# A nanobody against a lipoyl-binding domain

A binder at this site must cover a surface where charged, polar and nonpolar groups lie side by side. Covering nonpolar groups usually pays, but polar groups lose their water and need new partners. The target is a lipoyl-binding domain-containing protein from Bacillaceae. All structures and binding effects here are computed, not measured.

Target sequence: MTKLELITQEWMSQEIVTSPLYGTIEEVLIGTNQRVDEWEPLFIIKNLNGTFQQITVGISGILSKLNVSKNDQITPGFVMAHIIPDK

Starting nanobody: QVQLAESGGGLVQAGGSLRLSCAASGRTSNILSMGWFRQAPGKERDFVAGILVLEGSTYYADSVKGRFTITRDNYKNTLYLQMDSLKPEDTAVYYCKGVVRNERTGLRDYVWGQGTLVTVSS

Backbone model:
Amino acid sequence: MTKLELITQEWMSQEIVTSPLYGTIEEVLIGTNQRVDEWEPLFIIKNLNGTFQQITVGISGILSKLNVSKNDQITPGFVMAHIIPDK
Amino acid sequence: QVQLAESGGGLVQAGGSLRLSCAASGRTSNILSMGWFRQAPGKERDFVAGILVLEGSTYYADSVKGRFTITRDNYKNTLYLQMDSLKPEDTAVYYCKGVVRNERTGLRDYVWGQGTLVTVSS
């Protein structure tokens, strides 16, 4: 396999970060191309009952795509971000 | 900014207990989460335990589950690690880590303490 053939074979595996609940994005704590480590907060969500929860993931990697901004409304399963995992 | 100071390390026999403390000072309202990491000689720094400040959720490395307990006193801004049933392989420098909001960027940054040595003798 030559170097010229690698472009089509370099599709990076990505993991998605989904919302677990209904609410609004209170804070976006991470930017595109920034490192993500396990159990560190990425977003703060304001629940419908007015309480706050932090969104984390149990993997490490680089945030490749950010789909939300502050004040966005979200529902369970909404894809907020994509991460290219370290392994 | 936020400053972290660890204490409570020392020498203890296998099967014993220690309690580590990490006092946070400065702009502590910016703290999003805190945790403990450890580094044994010649090894990389490894995650031990963490706590999210807003909801109090806790996480543990598999190697310490059931033996270590992380807690945080919100009024004192102090993080604790109760370490029970200690083993020689727990010997390491233990570091307190804070994940903090950067007020200029709105993004998160890291703060580390200086570390405290825990030695578990067989």

Numbering runs sequentially along each chain, not by an antibody scheme. Changes are always in the binder, and each variant is built on and compared with the incumbent, the best design so far.

## CDR2 and CDR3

In CDR2, binder Leu52 packs against target Gln54 and Thr56, and Leu54 against target Phe52 and Gln54. In CDR3, Arg101 forms a salt bridge with target Glu27, while Arg108 pairs with target Glu40 and hydrogen-bonds to the target backbone. True or false: Leu52→Tyr/Leu54→Tyr/Arg101→His/Arg108→Val weakens binding.

Prediction: True, and greatly. No reliable pose emerges. Added bulk and lost positive charge are both plausible causes, but no single change can be blamed.

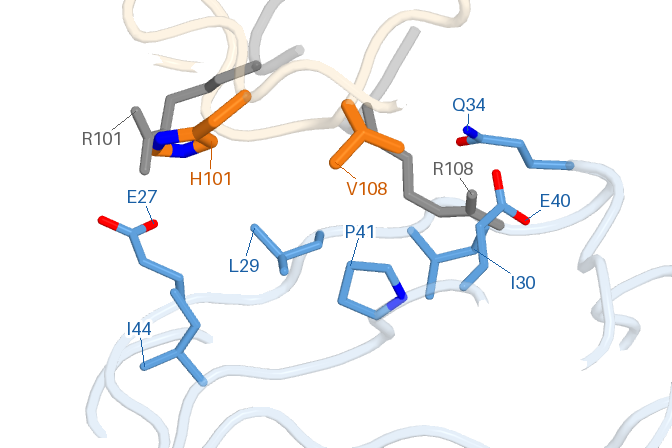
Arg108→Val and Arg101→His near target Glu27, Leu29 and Glu40, with old side chains gray, new ones orange and target residues blue. Throughout, dashed lines are the polar contacts of just the one model drawn; only those that persist from model to model count as bonds in the text.

Binder Tyr110, in CDR3, hydrogen-bonds to target Asp37 and Glu40 and rests against the latter. If we introduce Tyr110→Arg, should we expect improvement?

Prediction: Yes, and this variant becomes the incumbent. Arg110 forms salt bridges with both acids and hydrogen-bonds to the backbone of target Arg35. A positive group probably suits these neighboring carboxylates better than a neutral hydroxyl does.

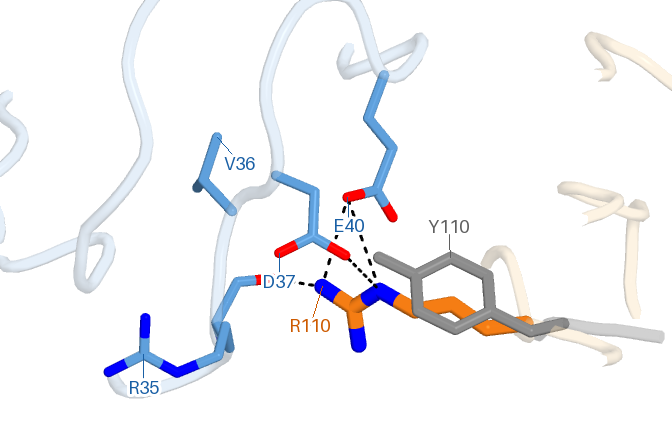
Tyr110→Arg beside target Arg35, Asp37 and Glu40.

Binder Ile31, in CDR1, has no steady contact, and Tyr59, in CDR2, lies against target Trp39. In CDR3, Gly106 grazes target Glu27, Val28 and Leu29, and Leu107 packs against target Leu29 and Ile30. Which direction does binding move with Ile31→Leu/Tyr59→Phe/Gly106→Asn/Leu107→Tyr?

Prediction: Upward, and all four changes carry forward. Asn106 hydrogen-bonds to target Glu27, and Tyr107 extends its packing to target Gly31 and Gln34. Phe59 stays against the tryptophan, while Leu31 remains out of contact. Broader CDR3 coverage may explain the gain, though no change is isolated.

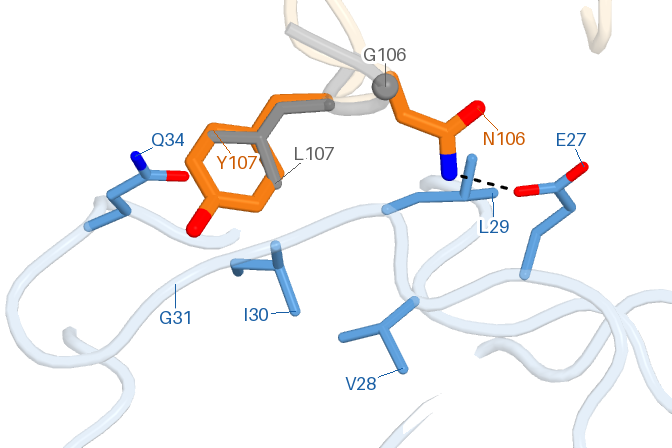
Leu107→Tyr and Gly106→Asn along target Glu27 to Gly31 and Gln34.

Binder Glu55, in CDR2, hydrogen-bonds to target Gln54. Phe59 meets target Trp39, Asn106 bonds to target Glu27, and Arg110 bridges target Asp37 and Glu40. How does Glu55→Asp/Phe59→Tyr/Asn106→Gly/Arg110→Asp affect the thermodynamic favorability of binding?

Prediction: It goes down. The shorter Asp55 makes no steady contact, Gly106 loses the hydrogen bond, and Tyr59 keeps its packing. Asp110 puts negative charge beside the two target acids, so repulsion probably contributes.

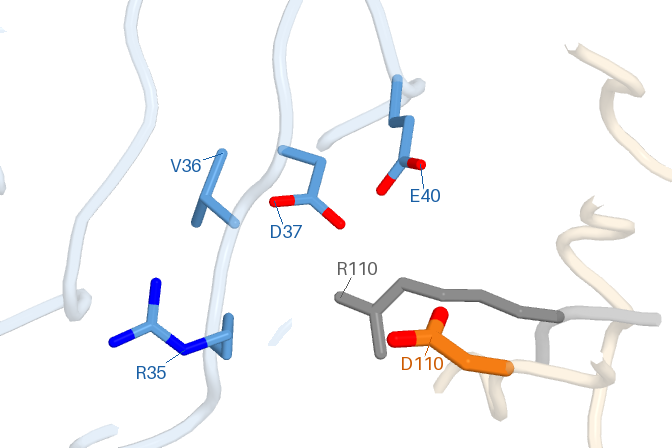
Arg110→Asp beside target Arg35, Asp37 and Glu40.

## CDR1 and CDR2

Binder Asn30, in CDR1, has no steady contact with the target. True or false: Asn30→Asp makes the nanobody a weaker binder.

Prediction: False; binding barely shifts, and the incumbent stays. Asp30 also makes no steady contact, so its charge probably has little to attract or repel.

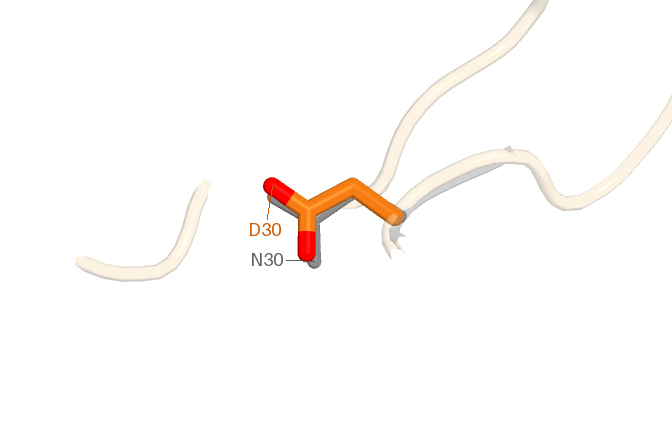
Asn30→Asp, with no target residue near enough to be drawn.

Binder Leu52, in CDR2, now rests against target Thr56. Should we expect Leu52→Phe to improve the design?

Prediction: No, expect a steep decline. The ring touches more of the target, adding Pro41 and Gln54, but binder Arg108 loses its hydrogen bond to target Gln34. The extra bulk may disturb how the nanobody sits; touching more residues does not guarantee a better fit.

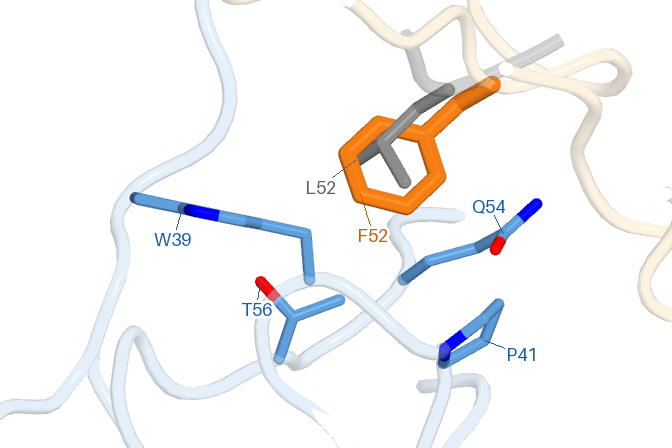
Leu52→Phe among target Trp39, Pro41, Gln54 and Thr56.

## Positions 108 and 110 and their surroundings

Binder Arg108 pairs backbone to backbone with target Leu29 and packs against target Leu29 and Ile30. It also hydrogen-bonds to target Gln34 and the Arg35 backbone, and forms a salt bridge with Glu40. Which way does binding move with Arg108→Lys?

Prediction: It stays about flat, so arginine is retained. Lys108 preserves these interactions except the bond to target Gln34. A long chain ending in a positive charge seems to be what matters.

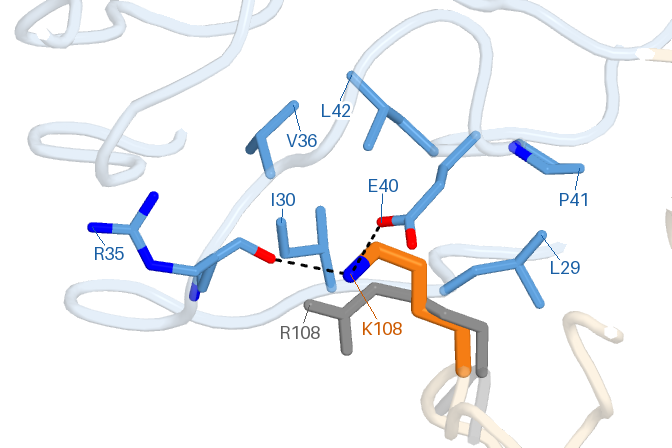
Arg108→Lys near target Leu29, Ile30, Arg35 and Glu40.

Binder Arg110 forms salt bridges with target Asp37 and Glu40 and bonds to the target Arg35 backbone. How does Arg110→Lys affect the favorability of binding?

Prediction: It goes down. Lys110 keeps the same partners, so the contacts do not explain the decline. Arginine's broad guanidinium group may span the acids better than lysine's compact ammonium group.

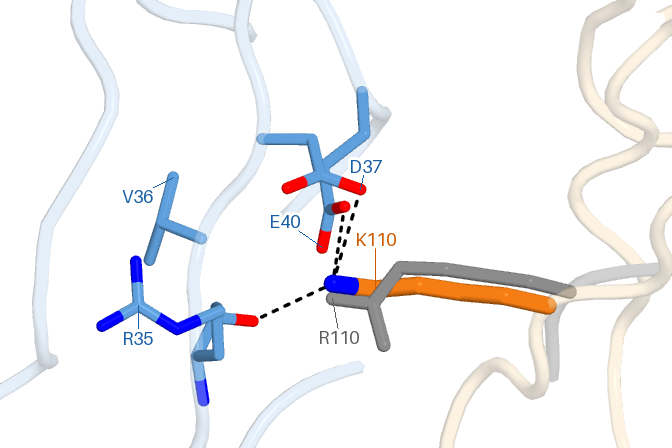
Arg110→Lys beside target Arg35, Asp37 and Glu40.

Binder Leu52 touches target Thr56, Leu54 touches target Phe52, and Tyr107 covers target Leu29 to Gly31 and Gln34. Arg108 pairs with target Glu40. True or false: Leu52→Phe/Leu54→Asn/Tyr107→Val/Arg108→Asp weakens binding.

Prediction: True, by a wide margin, and the complex cannot be modelled with confidence. Phe52 in the binder is already costly alone. Smaller or more polar packing residues and an acid near target Glu40 could add to the damage.

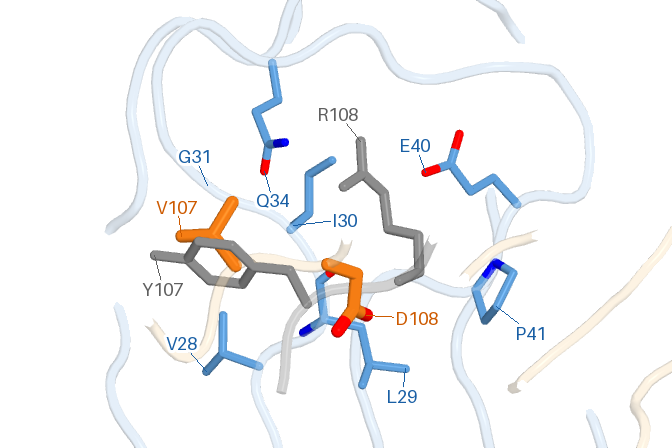
Arg108→Asp and Tyr107→Val near target Leu29, Ile30, Gln34 and Glu40.

The incumbent still holds Arg110 against target Asp37 and Glu40. If we introduce Arg110→Glu, should the binder improve?

Prediction: No, expect a large decline. The salt bridges vanish and Glu110 sits near target Asp37, where like charges probably repel. Binder Leu32 and Glu55 also each lose a hydrogen bond to target Gln54, suggesting that the disturbance spreads.

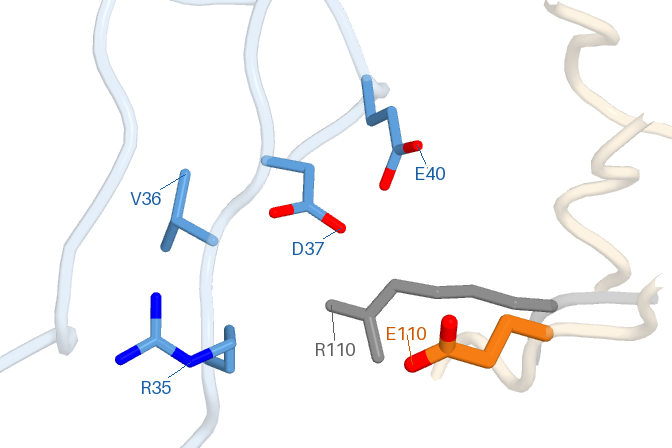
Arg110→Glu beside target Arg35, Asp37 and Glu40.

Binder Arg110 touches the target Arg35 backbone as well as both acids. Which direction does binding move with Arg110→Asp on its own?

Prediction: Sharply downward. Asp110 lies close to target Asp37 and Glu40, and the same bonds to target Gln54 disappear. Both acids fare poorly here, pointing to charge more than length. The contacts do not explain why the earlier combination containing Asp110 declines less.

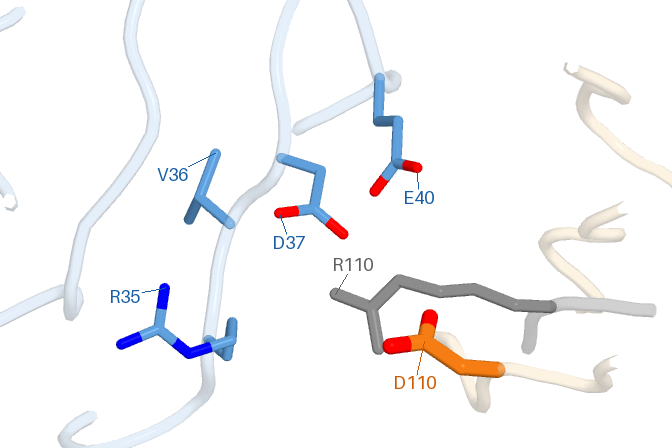
Arg110→Asp near target Arg35, Val36, Asp37 and Glu40.

## Around target Pro41 and Glu27

In CDR1, binder Leu32 packs against target Leu29 and Pro41 and bonds through its backbone to target Gln54; Ser33 also meets the proline. Binder Arg101 and Asn106 both engage target Glu27. How does Leu32→Ile/Ser33→Asn/Arg101→Lys/Asn106→Asp affect the favorability of binding?

Prediction: It falls steeply, leaving no dependable pose. Altered shape beside the proline and a new acid near target Glu27 are possible causes that this variant cannot separate.

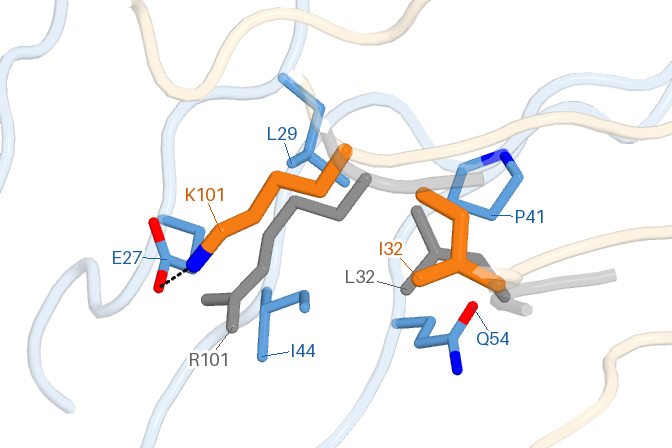
Leu32→Ile and Arg101→Lys near target Glu27, Leu29, Pro41 and Gln54.

The small side chain of binder Ser33 sits against target Pro41. True or false: Ser33→Arg makes the nanobody a weaker binder.

Prediction: True, much weaker, with no convincing placement on the target. Although target Glu40 is nearby, there is probably too little room for arginine. Serine's replacement by the larger asparagine in the preceding variant is consistent with this.

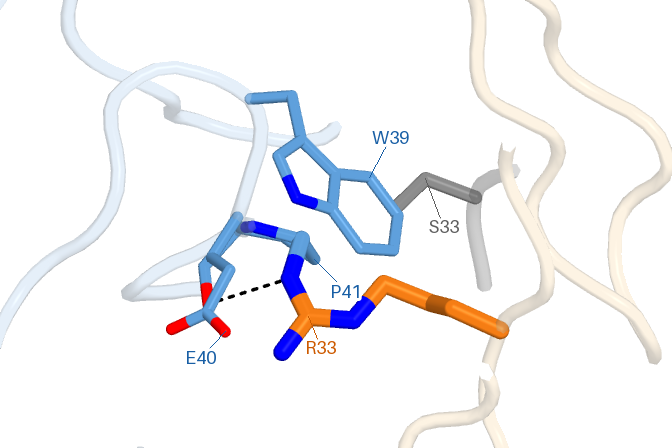
Ser33→Arg near target Trp39, Glu40 and Pro41.

Binder Leu32 spans target Leu29 and Pro41, with its backbone bonded to target Gln54. Should we expect improvement from Leu32→Ile alone?

Prediction: No, expect a decline. Ile32 keeps the proline contact and backbone bond but no longer reaches target Leu29, and binder Glu55 loses a hydrogen bond to target Gln54. Branching nearer the backbone probably fits this spot less well.

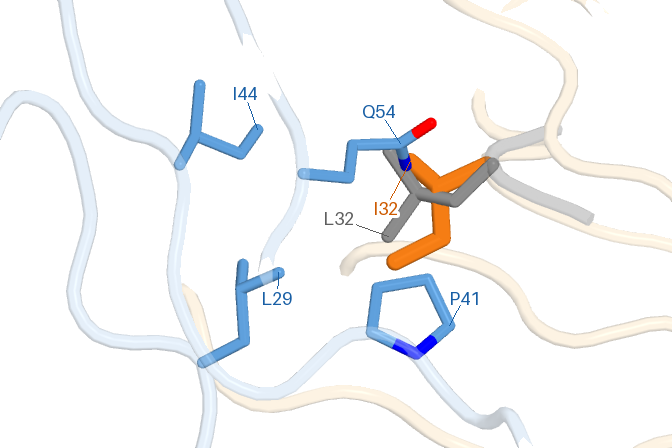
Leu32→Ile among target Leu29, Pro41, Ile44 and Gln54.

## Along CDR3

Binder Thr105 sits in CDR3 without a steady target contact. Which way does binding move with Thr105→Pro?

Prediction: Upward, giving a new incumbent. Pro105 only brushes target Val28, but neighboring Asn106 trades its bond to target Glu27 for a backbone-to-backbone hydrogen bond with Val28. Proline restricts backbone rotation and may hold the loop in a shape suited to this pairing.

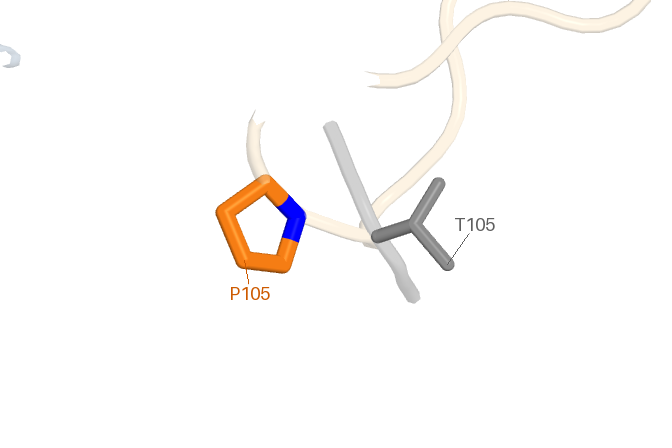
Thr105→Pro, with the old binder overlaid on the new pose and no target residue near enough to be drawn.

In this incumbent, Arg110 packs against target Arg35 and bridges target Asp37 and Glu40. How does the reversion Arg110→Tyr affect the favorability of binding?

Prediction: It goes down. Tyr110 packs against and hydrogen-bonds to target Glu40 but forms no salt bridge. Charge pairing again seems the better match for this patch.

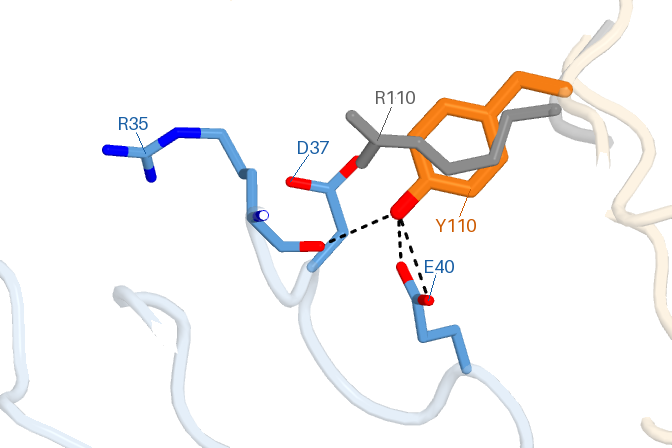
Arg110→Tyr beside target Arg35, Asp37 and Glu40.

Binder Val99, in CDR3, packs against target Pro41. True or false: Val99→Ala weakens binding.

Prediction: True. Ala99 loses the proline and only grazes target Glu40, while binder Leu32 and Glu55 each lose a bond to target Gln54. Valine probably fills a space that steadies the surrounding contacts.

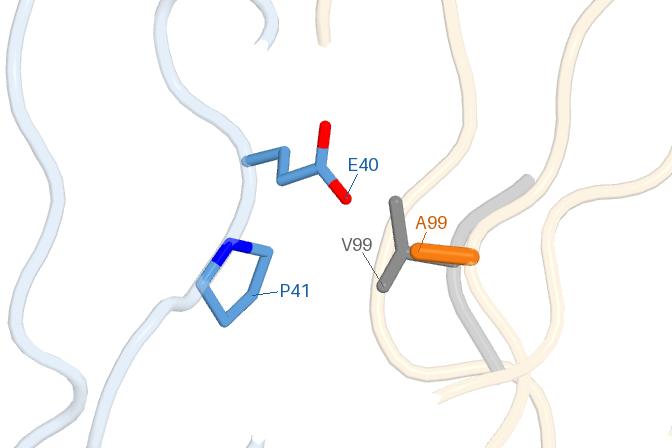
Val99→Ala beside target Glu40 and Pro41.

Binder Arg108 still combines packing against target Leu29 and Ile30 with hydrogen bonds and a salt bridge to target Glu40. If we introduce Arg108→Phe, should the design improve?

Prediction: No, expect a decline. Phe108 packs against all three residues, but the salt bridge and hydrogen bonds are gone, including the backbone pairing. Given that lysine is tolerated, nonpolar contact alone appears insufficient.

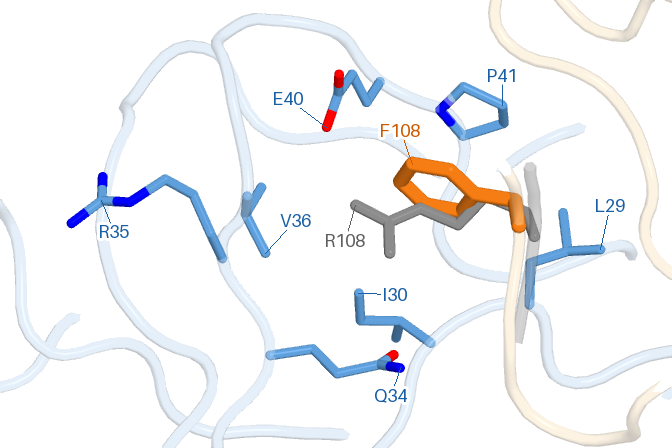
Arg108→Phe near target Leu29, Ile30, Gln34 and Glu40.

## The whole interface

The best design carries Ile31→Leu/Tyr59→Phe/Thr105→Pro/Gly106→Asn/Leu107→Tyr/Tyr110→Arg. It has a confidently modelled interface and is predicted to bind far better than the starting nanobody.

Final sequence: QVQLAESGGGLVQAGGSLRLSCAASGRTSNLLSMGWFRQAPGKERDFVAGILVLEGSTFYADSVKGRFTITRDNYKNTLYLQMDSLKPEDTAVYYCKGVVRNERPNYRDRVWGQGTLVTVSS

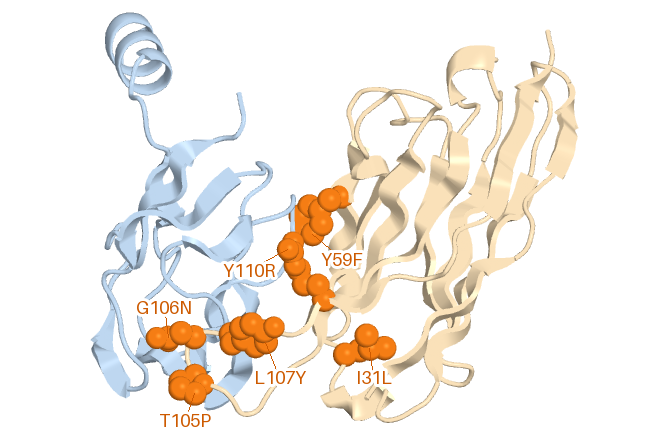
The final complex, with the target pale blue, the binder pale orange and side chains that differ from the start as orange spheres.

The predictions favor positive charge facing the target's acids. Binder position 110 prefers arginine against target Asp37 and Glu40, while position 108 accepts arginine or lysine. Binder Lys97 also pairs with these acids, and Arg101 with target Glu27, though neither is tested alone.

Around target Pro41, the predictions favor close-fitting side chains: binder Leu32, a small Ser33, Val99 and Leu52. Further contacts come from binder Phe47 and Phe59 against target Trp39, Leu54 against target Phe52, and Glu55 bonded to target Gln54. Pro105 appears to help CDR3 pair its backbone with target Val28.

The changes to avoid, by these predictions, are acids at binder position 110, loss of positive charge at 108, added bulk at 33 or 52, isoleucine at 32 and a smaller side chain at 99.